Substitutions in a minibinder against a bacterial cupin protein

The target was a bacterial (S)-ureidoglycine aminohydrolase cupin domain-containing protein.

Target sequence: MPSPQPSPLLGHGRSSTEVAATGSPVQARKNMTLLKTIDTHPSFAPHRSGPLPERLVSGDPAFMTWPQDIARGEMIHTGVWEATPGETRSVKGETFEFCHILAGLVELTPEGGEPVLYGAGDSFVMKPGFVGVWKTIETVRKIYVIVK

Starting binder sequence: NEKRREMAAWGRRKLARYRPLFRRDERGEDADEEMAEVAEQFDGYLREQLAELQAAGRPEDADLIQLVQNTLNYLARGDPSDVLIALRFLAQ

Predicted starting complex, target first:
């Protein structure tokens, strides 16, 4: 579950001065600045956090976030998130969240619904209004895309 | 931590001041020189703050030192949009 408060949301830094262009290269330079690689295994330290007390269900999960991109006036946030074992409430409100699981094992239980297991290679969305429990069973790493 | 609050406030002011620039850059509009100037200013500020924190040597600053170092790591990636990421790290 990436939606710890606050969402650690950041855009990507473009190298704004390394490109010299003439003629049609202007369009090529623009296109390169519009493409950003997502680093799914960053070597640098994450932003560390934990669940809000009111969202903690069980355990002592630790959250690690590596924001990778911000777009559309900070409405779209893309990054990498990791959580150690534990259970937290997931309340999306007006946000949409796409998740792709890179590693680990998580169980999502929608409120009033049945649990669903997700592991490496699995993807899912939590649409606006979603409420449920995110149970990290084995330390999970995911790519997220959050739309506010 | 009063230093943390000062740095967060600095970050929020820069986010607000440069939001139009970040949106130009996000759309692929010609903003490269201005983004480089903002990145250079931010890098200088962070390195100055880091030097002060390290010289003070206070144990309670360890988390802030890590935050500043992590923010510098984002700037070092060289992608202009990482300036926005770095400012948001600081502004929290």
């Amino acid at each position: 579950m990436p939606s710890p408060q606050p969402s650690p949301l950041l855009g990507h830094g473009r190298s704004s001065t390394e490109v010299a262009a003439t003629g049609s290269p202007v369009q090529a330079r623009k296109n390169m600045t519009l493409l950003k690689t997502i680093d799914t295994h960053p070597s640098f330290a994450p932003h560390r956090s934990g669940p809000l007390p009111e969202r903690l269900v069980s355990g002592d999960p630790a959250f690690m976030t590596w924001p990778q991109d911000i777009a559309r006036g900070e409405m779209i946030h893309t990054g990498v998130w990791e959580a150690t074992p534990g259970e937290t409430r997931s309340v999306k409100g007006e946000t949409f969240e796409f998740c792709h699981i890179l590693a680990g094992l998580v169980e999502l239980t929608p409120e009033g619904g049945e649990p669903v297991l997700y592991g490496a290679g699995d993807s899912f969305v939590m649409k606006p209004g979603f409420v449920g429990v995110w149970k990290t069973i084995e330390t999970v790493r995911k790519i997220y895309v959050i739309v506010k | 931590n009063e230093k943390r609050r000062e740095m967060a406030a600095w970050g929020r002011r820069k986010l607000a001041r440069y939001r139009p620039l970040f949106r130009r850059d996000e759309r692929g509009e010609d903003a490269d020189e201005e983004m480089a100037e903002v990145a250079e200013q931010f890098d200088g500020y962070l390195r100055e703050q880091l030097a002060e924190l390290q010289a003070a040597g206070r144990p309670e600053d360890a988390d802030l030192i890590q935050l500043v170092q992590n923010t510098l790591n984002y700037l070092a990636r060289g992608d202009p949009s990482d300036v926005l990421i770095a400012l948001r790290f600081l502004a929290q």

All structures and changes in binding described here were predicted by computation, and none was checked by experiment.

The first step made two substitutions in the starting binder, Asp25Phe in helix 1 and Leu84Met in helix 4. Asp25 had no stable contact with the target, while Leu84 rested against target Ile70. The pair was computed to be unfavorable, so the starting design remained the running best. The variant could not be placed reliably on the target. An exposed aromatic ring or a poorer fit against Ile70 may have been responsible.

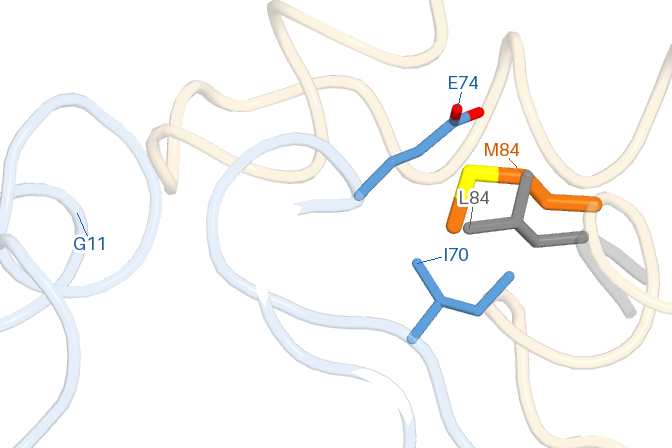
Leu84Met is shown near target Ile70 and Glu74, with the old side chain in gray, the new one in orange and target residues in blue. Throughout, dashed lines are the polar contacts of just the one model drawn; the text follows the consensus of the predictions, so the two can differ.

Step two introduced Val68Ala and Thr71Gly in binder helix 3, where neither original residue consistently touched the target. This variant was predicted to bind much more tightly and became the running best. The new residues also lacked stable target contacts, but the binder shifted and its Arg77 gained a hydrogen bond to target Gln68. Trimming two branched side chains may have let the helices settle into a better arrangement, although neither substitution was tested alone.

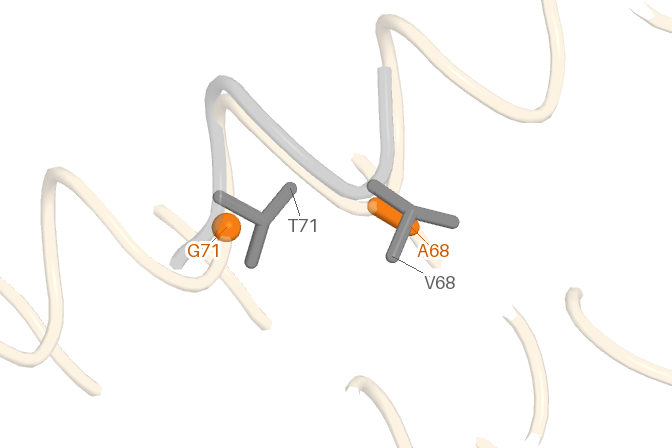
Val68Ala and Thr71Gly are shown, with no target residue close enough to draw.

Step three combined Ser81Arg and Asp82Glu in helix 4. Binder Ser81 had hydrogen-bonded to target Lys36 and Asp69, and Asp82 had formed a salt bridge with the same lysine. The change was computed to be strongly unfavorable and was discarded. No dependable model of the complex emerged. Serine had occupied a site between two charged target residues, where a long arginine plausibly lacked room, and the longer glutamate may also have strained the salt bridge.

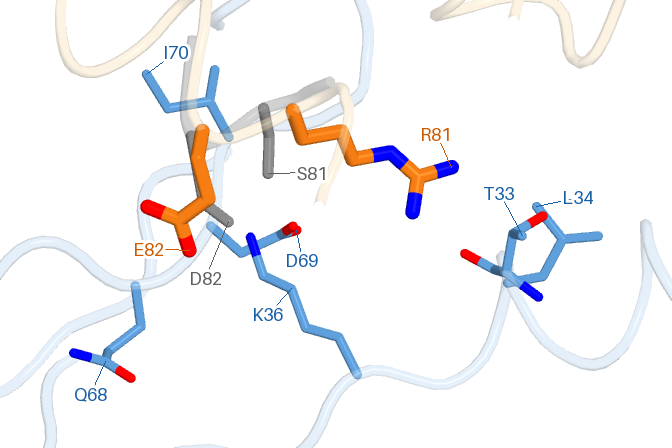
Ser81Arg and Asp82Glu are laid onto the earlier design's pose, near target Lys36, Gln68 and Asp69.

Step four paired Asp82Glu with Ile85Val. Besides the salt bridge from binder Asp82 to target Lys36, this involved the broad contact of Ile85 with the target strand from Pro67 to Ile70. Much weaker binding was predicted, and the running best was kept. The bound position became uncertain. Valine is one carbon smaller than isoleucine and may have left a gap against the strand, but its effect could not be separated from that of the glutamate.

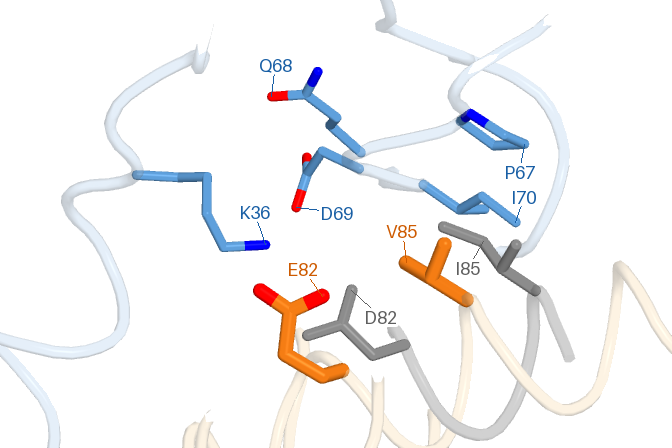
Ile85Val and Asp82Glu are shown with target Lys36 and Pro67 through Ile70.

In step five, the substitutions were Glu26Val and Ile85Met. Binder Glu26, in helix 1, had touched target Ala71 and hydrogen-bonded to the loop backbone at Arg72 and Gly73, while Ile85 lay along the neighboring strand. Predicted binding was essentially unchanged, and the pair was not adopted. Met85 covered the same strand residues, whereas Val26 made no lasting contact. As the binder shifted, its Phe22 met target Ile70 and Gly73 and its Arg23 met Glu74, while its Tyr74 lost packing against Pro67. These gains and losses may have roughly cancelled.

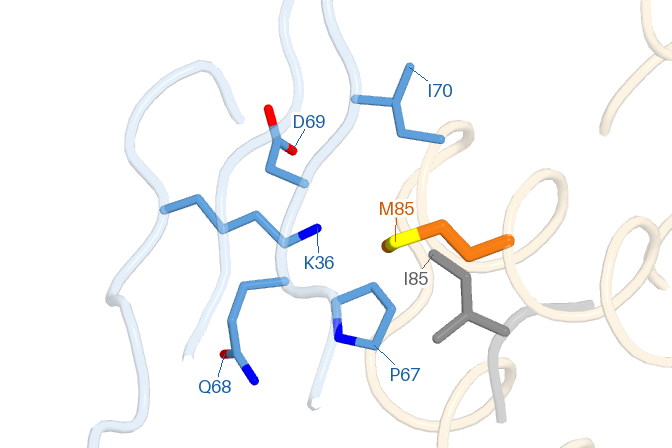
Ile85Met is shown beside target Lys36 and Pro67 through Ile70.

Step six tested Asp79Gln in the binder loop before helix 4. Asp79 had lain against target Lys36 and formed a salt bridge with it, while sitting near the similarly charged target Asp69. The substitution was computed to be unfavorable and was dropped. Gln79 still touched Lys36 but could not supply the charge pairing. Elsewhere, binder Asp25 gained bonds to target Lys30, and binder Arg88 reached target Ile70. The lost salt bridge apparently mattered more than these additions or any relief from repulsion.

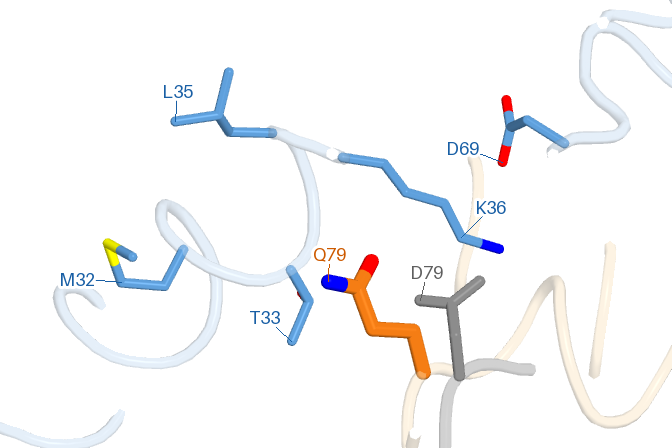
Asp79Gln is shown with target Met32, Thr33, Lys36 and Asp69.

Step seven made Asn70Lys in helix 3, replacing a binder residue that hydrogen-bonded to the backbone of target Ala45. The variant was predicted to bind far more weakly, leaving the running best in place. It had no well-defined position on the target. A short amide is well suited to bonding with a nearby backbone, and the longer, charged lysine probably could not reproduce that geometry.

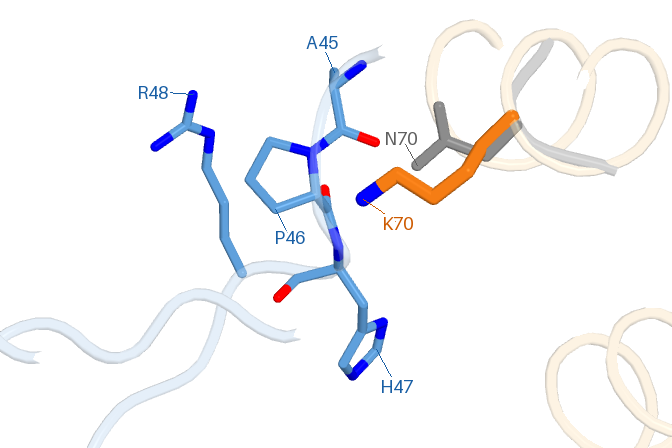
Asn70Lys is laid onto the earlier design's pose, beside target Ala45 through Arg48.

Step eight brought Ser81Lys, Leu84Trp and Arg88Tyr into helix 4. In the running best, Ser81 bonded to target Lys36 and Asp69, Leu84 touched target Ile70 and Glu74, and Arg88 formed a salt bridge with Glu74 near target Lys148. Together the substitutions were computed to be unfavorable, and none was kept. Lys81 formed a salt bridge with Asp69 and bonded to the Ile70 backbone. Trp84 touched target Gly73 and hydrogen-bonded to Glu74, and Tyr88 lay against target Ile70, Glu74 and His77. However, the binder moved, and its Glu26 lost hold of target Ala71 through Gly73. The larger side chains seem to have traded established polar contacts for less useful ones.

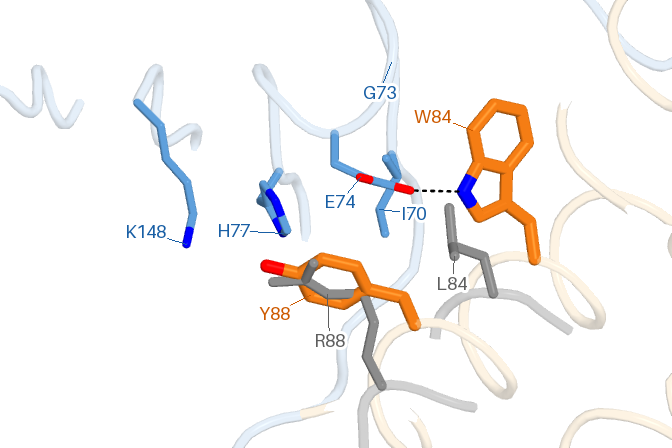
Arg88Tyr and Leu84Trp are shown with target Ile70, Gly73, Glu74, His77 and Lys148.

Step nine spanned three binder helices with Glu26Trp, Asn70Phe and Ile85His. Glu26 had bonded to the target backbone at Arg72 and Gly73, Asn70 had done so at Ala45, and Ile85 had covered Pro67 through Ile70. The computed effect was strongly unfavorable, and the variant was set aside. No convincing bound arrangement was found. Replacing two backbone-bonding residues with bulky rings while making a hydrophobic contact more polar could have disturbed all three sites.

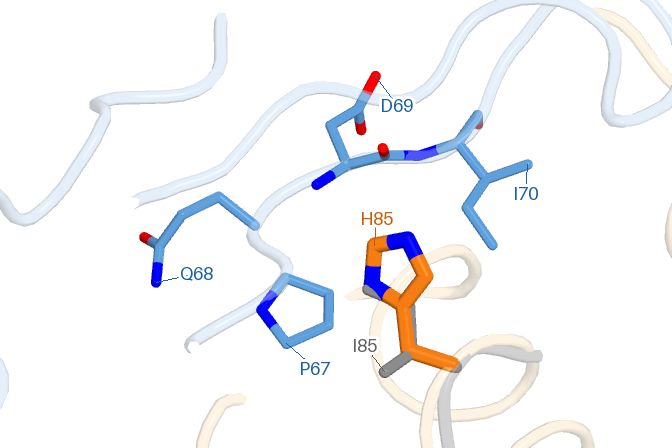
Ile85His is laid onto the earlier design's pose, next to target Pro67 through Ile70.

Step ten tried Ser81Arg alone, again replacing the binder serine that linked target Lys36 and Asp69. It was predicted to bind much more weakly and was not retained. The complex could not be modelled with confidence, so this substitution was enough to produce the kind of loss seen in step three. Because the variant with Lys81 had still docked, positive charge alone seemed an incomplete explanation. Arginine's bulky end group and the loss of the small hydroxyl probably contributed.

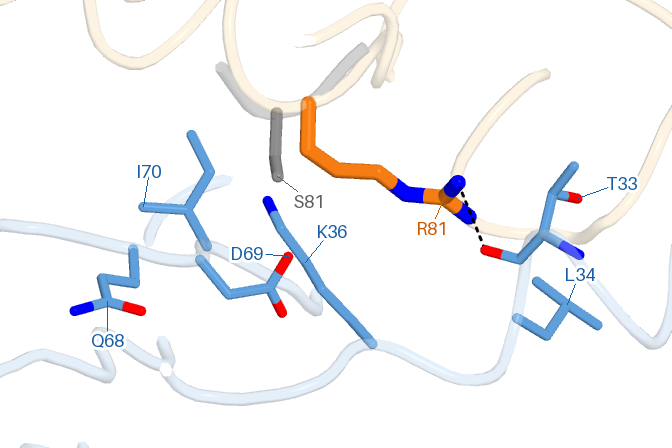
Ser81Arg is shown among target Thr33, Lys36, Asp69 and Ile70.

Step eleven joined Asn73Val in helix 3 to Leu84Arg in helix 4. Binder Asn73 had touched target Phe44, and Leu84 had touched target Ile70 and Glu74. This combination was computed to be strongly unfavorable, and the running best stood. Val73 kept the Phe44 contact, and Arg84 bonded to the target backbone at Ile70 and Gly73. Binder Gln66 reached target Ala45, but binder Arg19 lost its salt bridge to Glu74, Tyr74 its packing against Pro67, and Arg77 its bond to Gln68. The new hydrogen bonds apparently did not compensate for these losses and for leucine's nonpolar packing.

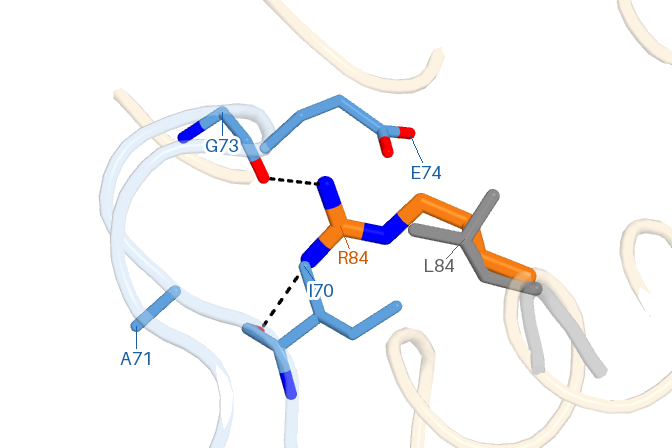
Leu84Arg is shown with target Ile70, Ala71, Gly73 and Glu74.

Step twelve made Asp25Ser in helix 1, where the binder's aspartate had no regular partner on the target. The variant was predicted to bind more tightly and became the running best. Ser25 only grazed target Met32, but the binder repositioned so that its Phe22 and Glu26 met Met32 and its Asp79 bonded to the backbone of target Thr33. Binder Glu26 and Tyr74 lost packing against target Ala71 and Pro67, respectively, and Arg77 lost its bond to Gln68. A small, neutral side chain may have eased the approach to the nonpolar methionine in a way that neither aspartate nor the earlier phenylalanine allowed.

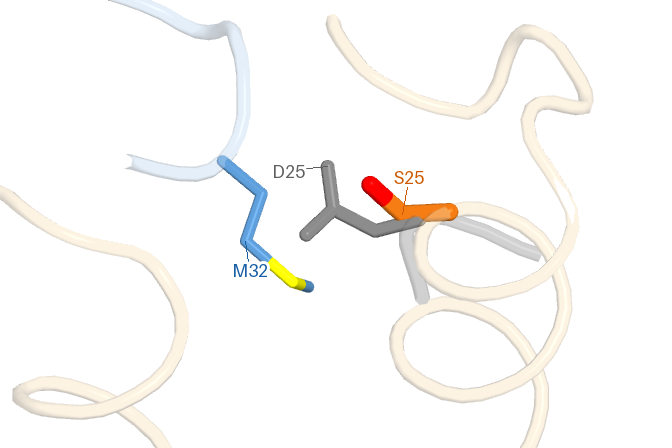
Asp25Ser is shown near target Met32, with the old binder laid onto the new pose.

Step thirteen combined Arg19His and Ile85Tyr. Binder Arg19, in helix 1, had formed a salt bridge with target Glu74, and Ile85 still covered target Pro67 through Ile70. Far weaker binding was predicted, so both were discarded. His19 scarcely reached Glu74. Tyr85 kept the strand contacts and added hydrogen bonds to target His77 and the Asp69 backbone. The binder shifted and gained some packing elsewhere, but its Ser81 lost the bond to target Lys36. The missing salt bridge, displacement by the large ring, or both may have outweighed the added contacts.

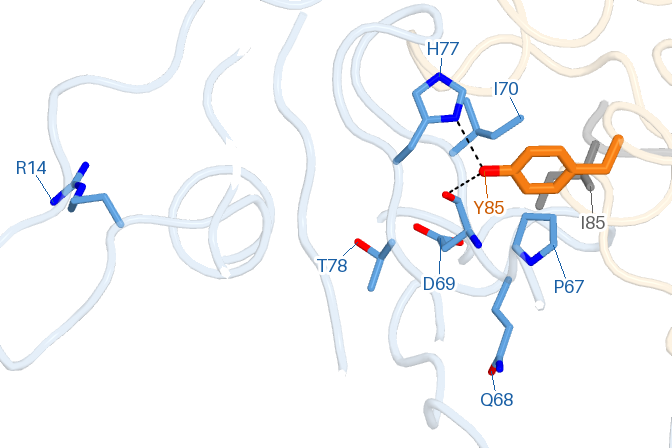
Ile85Tyr is shown with target Pro67 through Ile70 and His77.

Step fourteen tested Phe89Tyr in helix 4, where the binder's ring rested against target His47 and Pro67. The substitution was computed to be about neutral, and the running best kept Phe89. Tyrosine touched the same residues, which suggested that the ring supplied the useful contact and the hydroxyl added little.

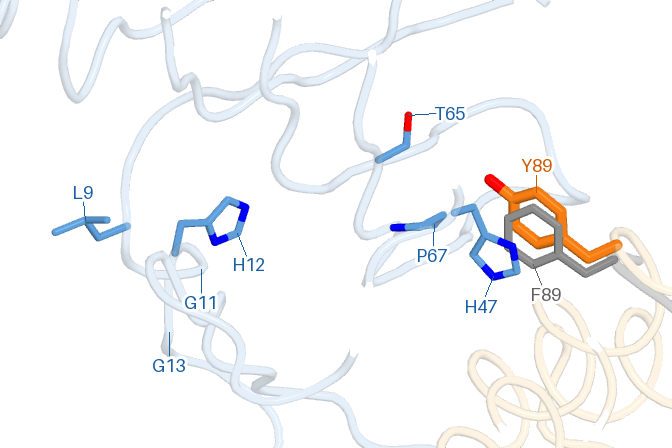
Phe89Tyr is shown near target His47, Thr65 and Pro67.

Step fifteen made Phe42Leu and Asp43Glu in binder helix 2, together with Asp63Glu in helix 3. None of the original residues had a persistent target contact. The set was computed to be favorable and was carried forward as the running best. The new residues also stayed out of the interface, yet binder Tyr74 regained packing against target Pro67, Arg77 regained its bond to target Gln68, and Asp79 settled against target Lys36. An adjustment within the binder was a possible cause, but the contacts did not reveal which substitution mattered or how.

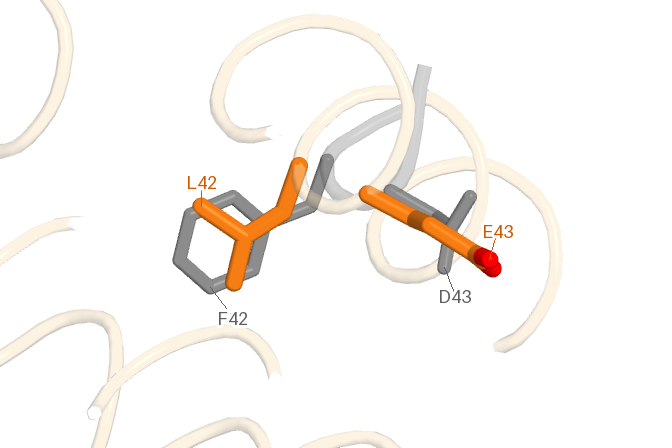
Phe42Leu and Asp43Glu are shown, with no target residue near enough to draw.

Step sixteen introduced Tyr18Phe in helix 1, at a binder position with no stable target contact. Predicted binding stayed about the same, and the substitution was not taken up. Phe18 likewise did not engage the target. Binder Asp79 lost its packing and salt bridge with target Lys36, and the contacts did not explain why that loss was tolerated here, unlike in step six.

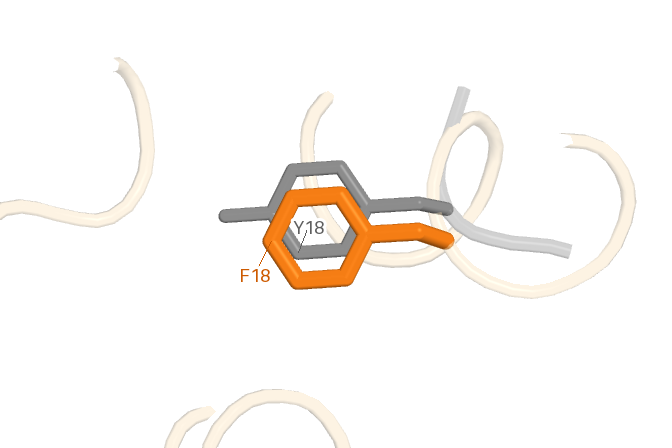
Tyr18Phe is shown, with no target residue within drawing distance.

The best design overall came from step fifteen. It carried Asp25Ser, Phe42Leu, Asp43Glu, Asp63Glu, Val68Ala and Thr71Gly, had a confidently modelled interface, and was predicted to bind much more tightly than the starting design.

Final binder sequence: NEKRREMAAWGRRKLARYRPLFRRSERGEDADEEMAEVAEQLEGYLREQLAELQAAGRPEDAELIQLAQNGLNYLARGDPSDVLIALRFLAQ

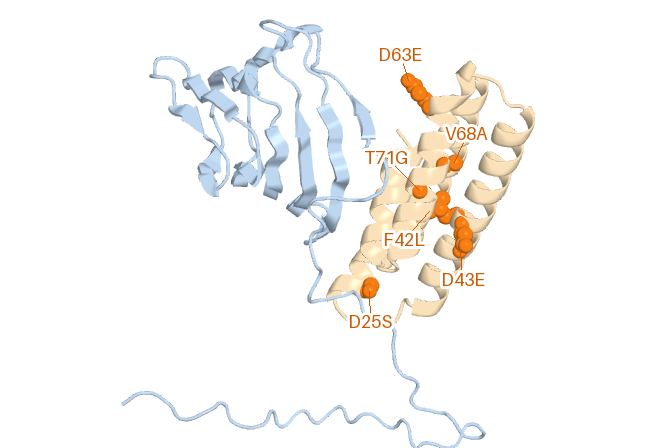
The whole final complex is shown with the target in pale blue, the binder in pale orange and the side chains that differ from the start as orange spheres.

The predictions favored a binder that covered the target strand from Pro67 to Ile70 with nonpolar side chains. Binder Tyr74 and Phe89 placed rings against Pro67 and also touched target Phe44 and His47, respectively, with tyrosine serving about as well at position 89. Leu84 and Ile85 supplied medium-sized aliphatic packing. Methionine at 85 was tolerated in one combination, whereas variants containing valine, histidine or tyrosine there were predicted to bind much more weakly, always alongside other substitutions.

Around that patch, the predictions favored closely fitted polar groups: acidic binder residues at 79 and 82 for target Lys36, a small serine at 81 between target Lys36 and Asp69, and arginines at 19 and 88 for target Glu74. Binder Asn70 and Glu26 bonded to the backbones of target loops. The clearest things to avoid were lysine at 70, arginine at 81 and loss of the charge at 79, and adding bulk at the interface brought no predicted gain even when it created contacts. The computed gains came from keeping the main contact residues while changing others at the rim or outside the interface, including smaller side chains at binder position 25 and at 68 and 71 together.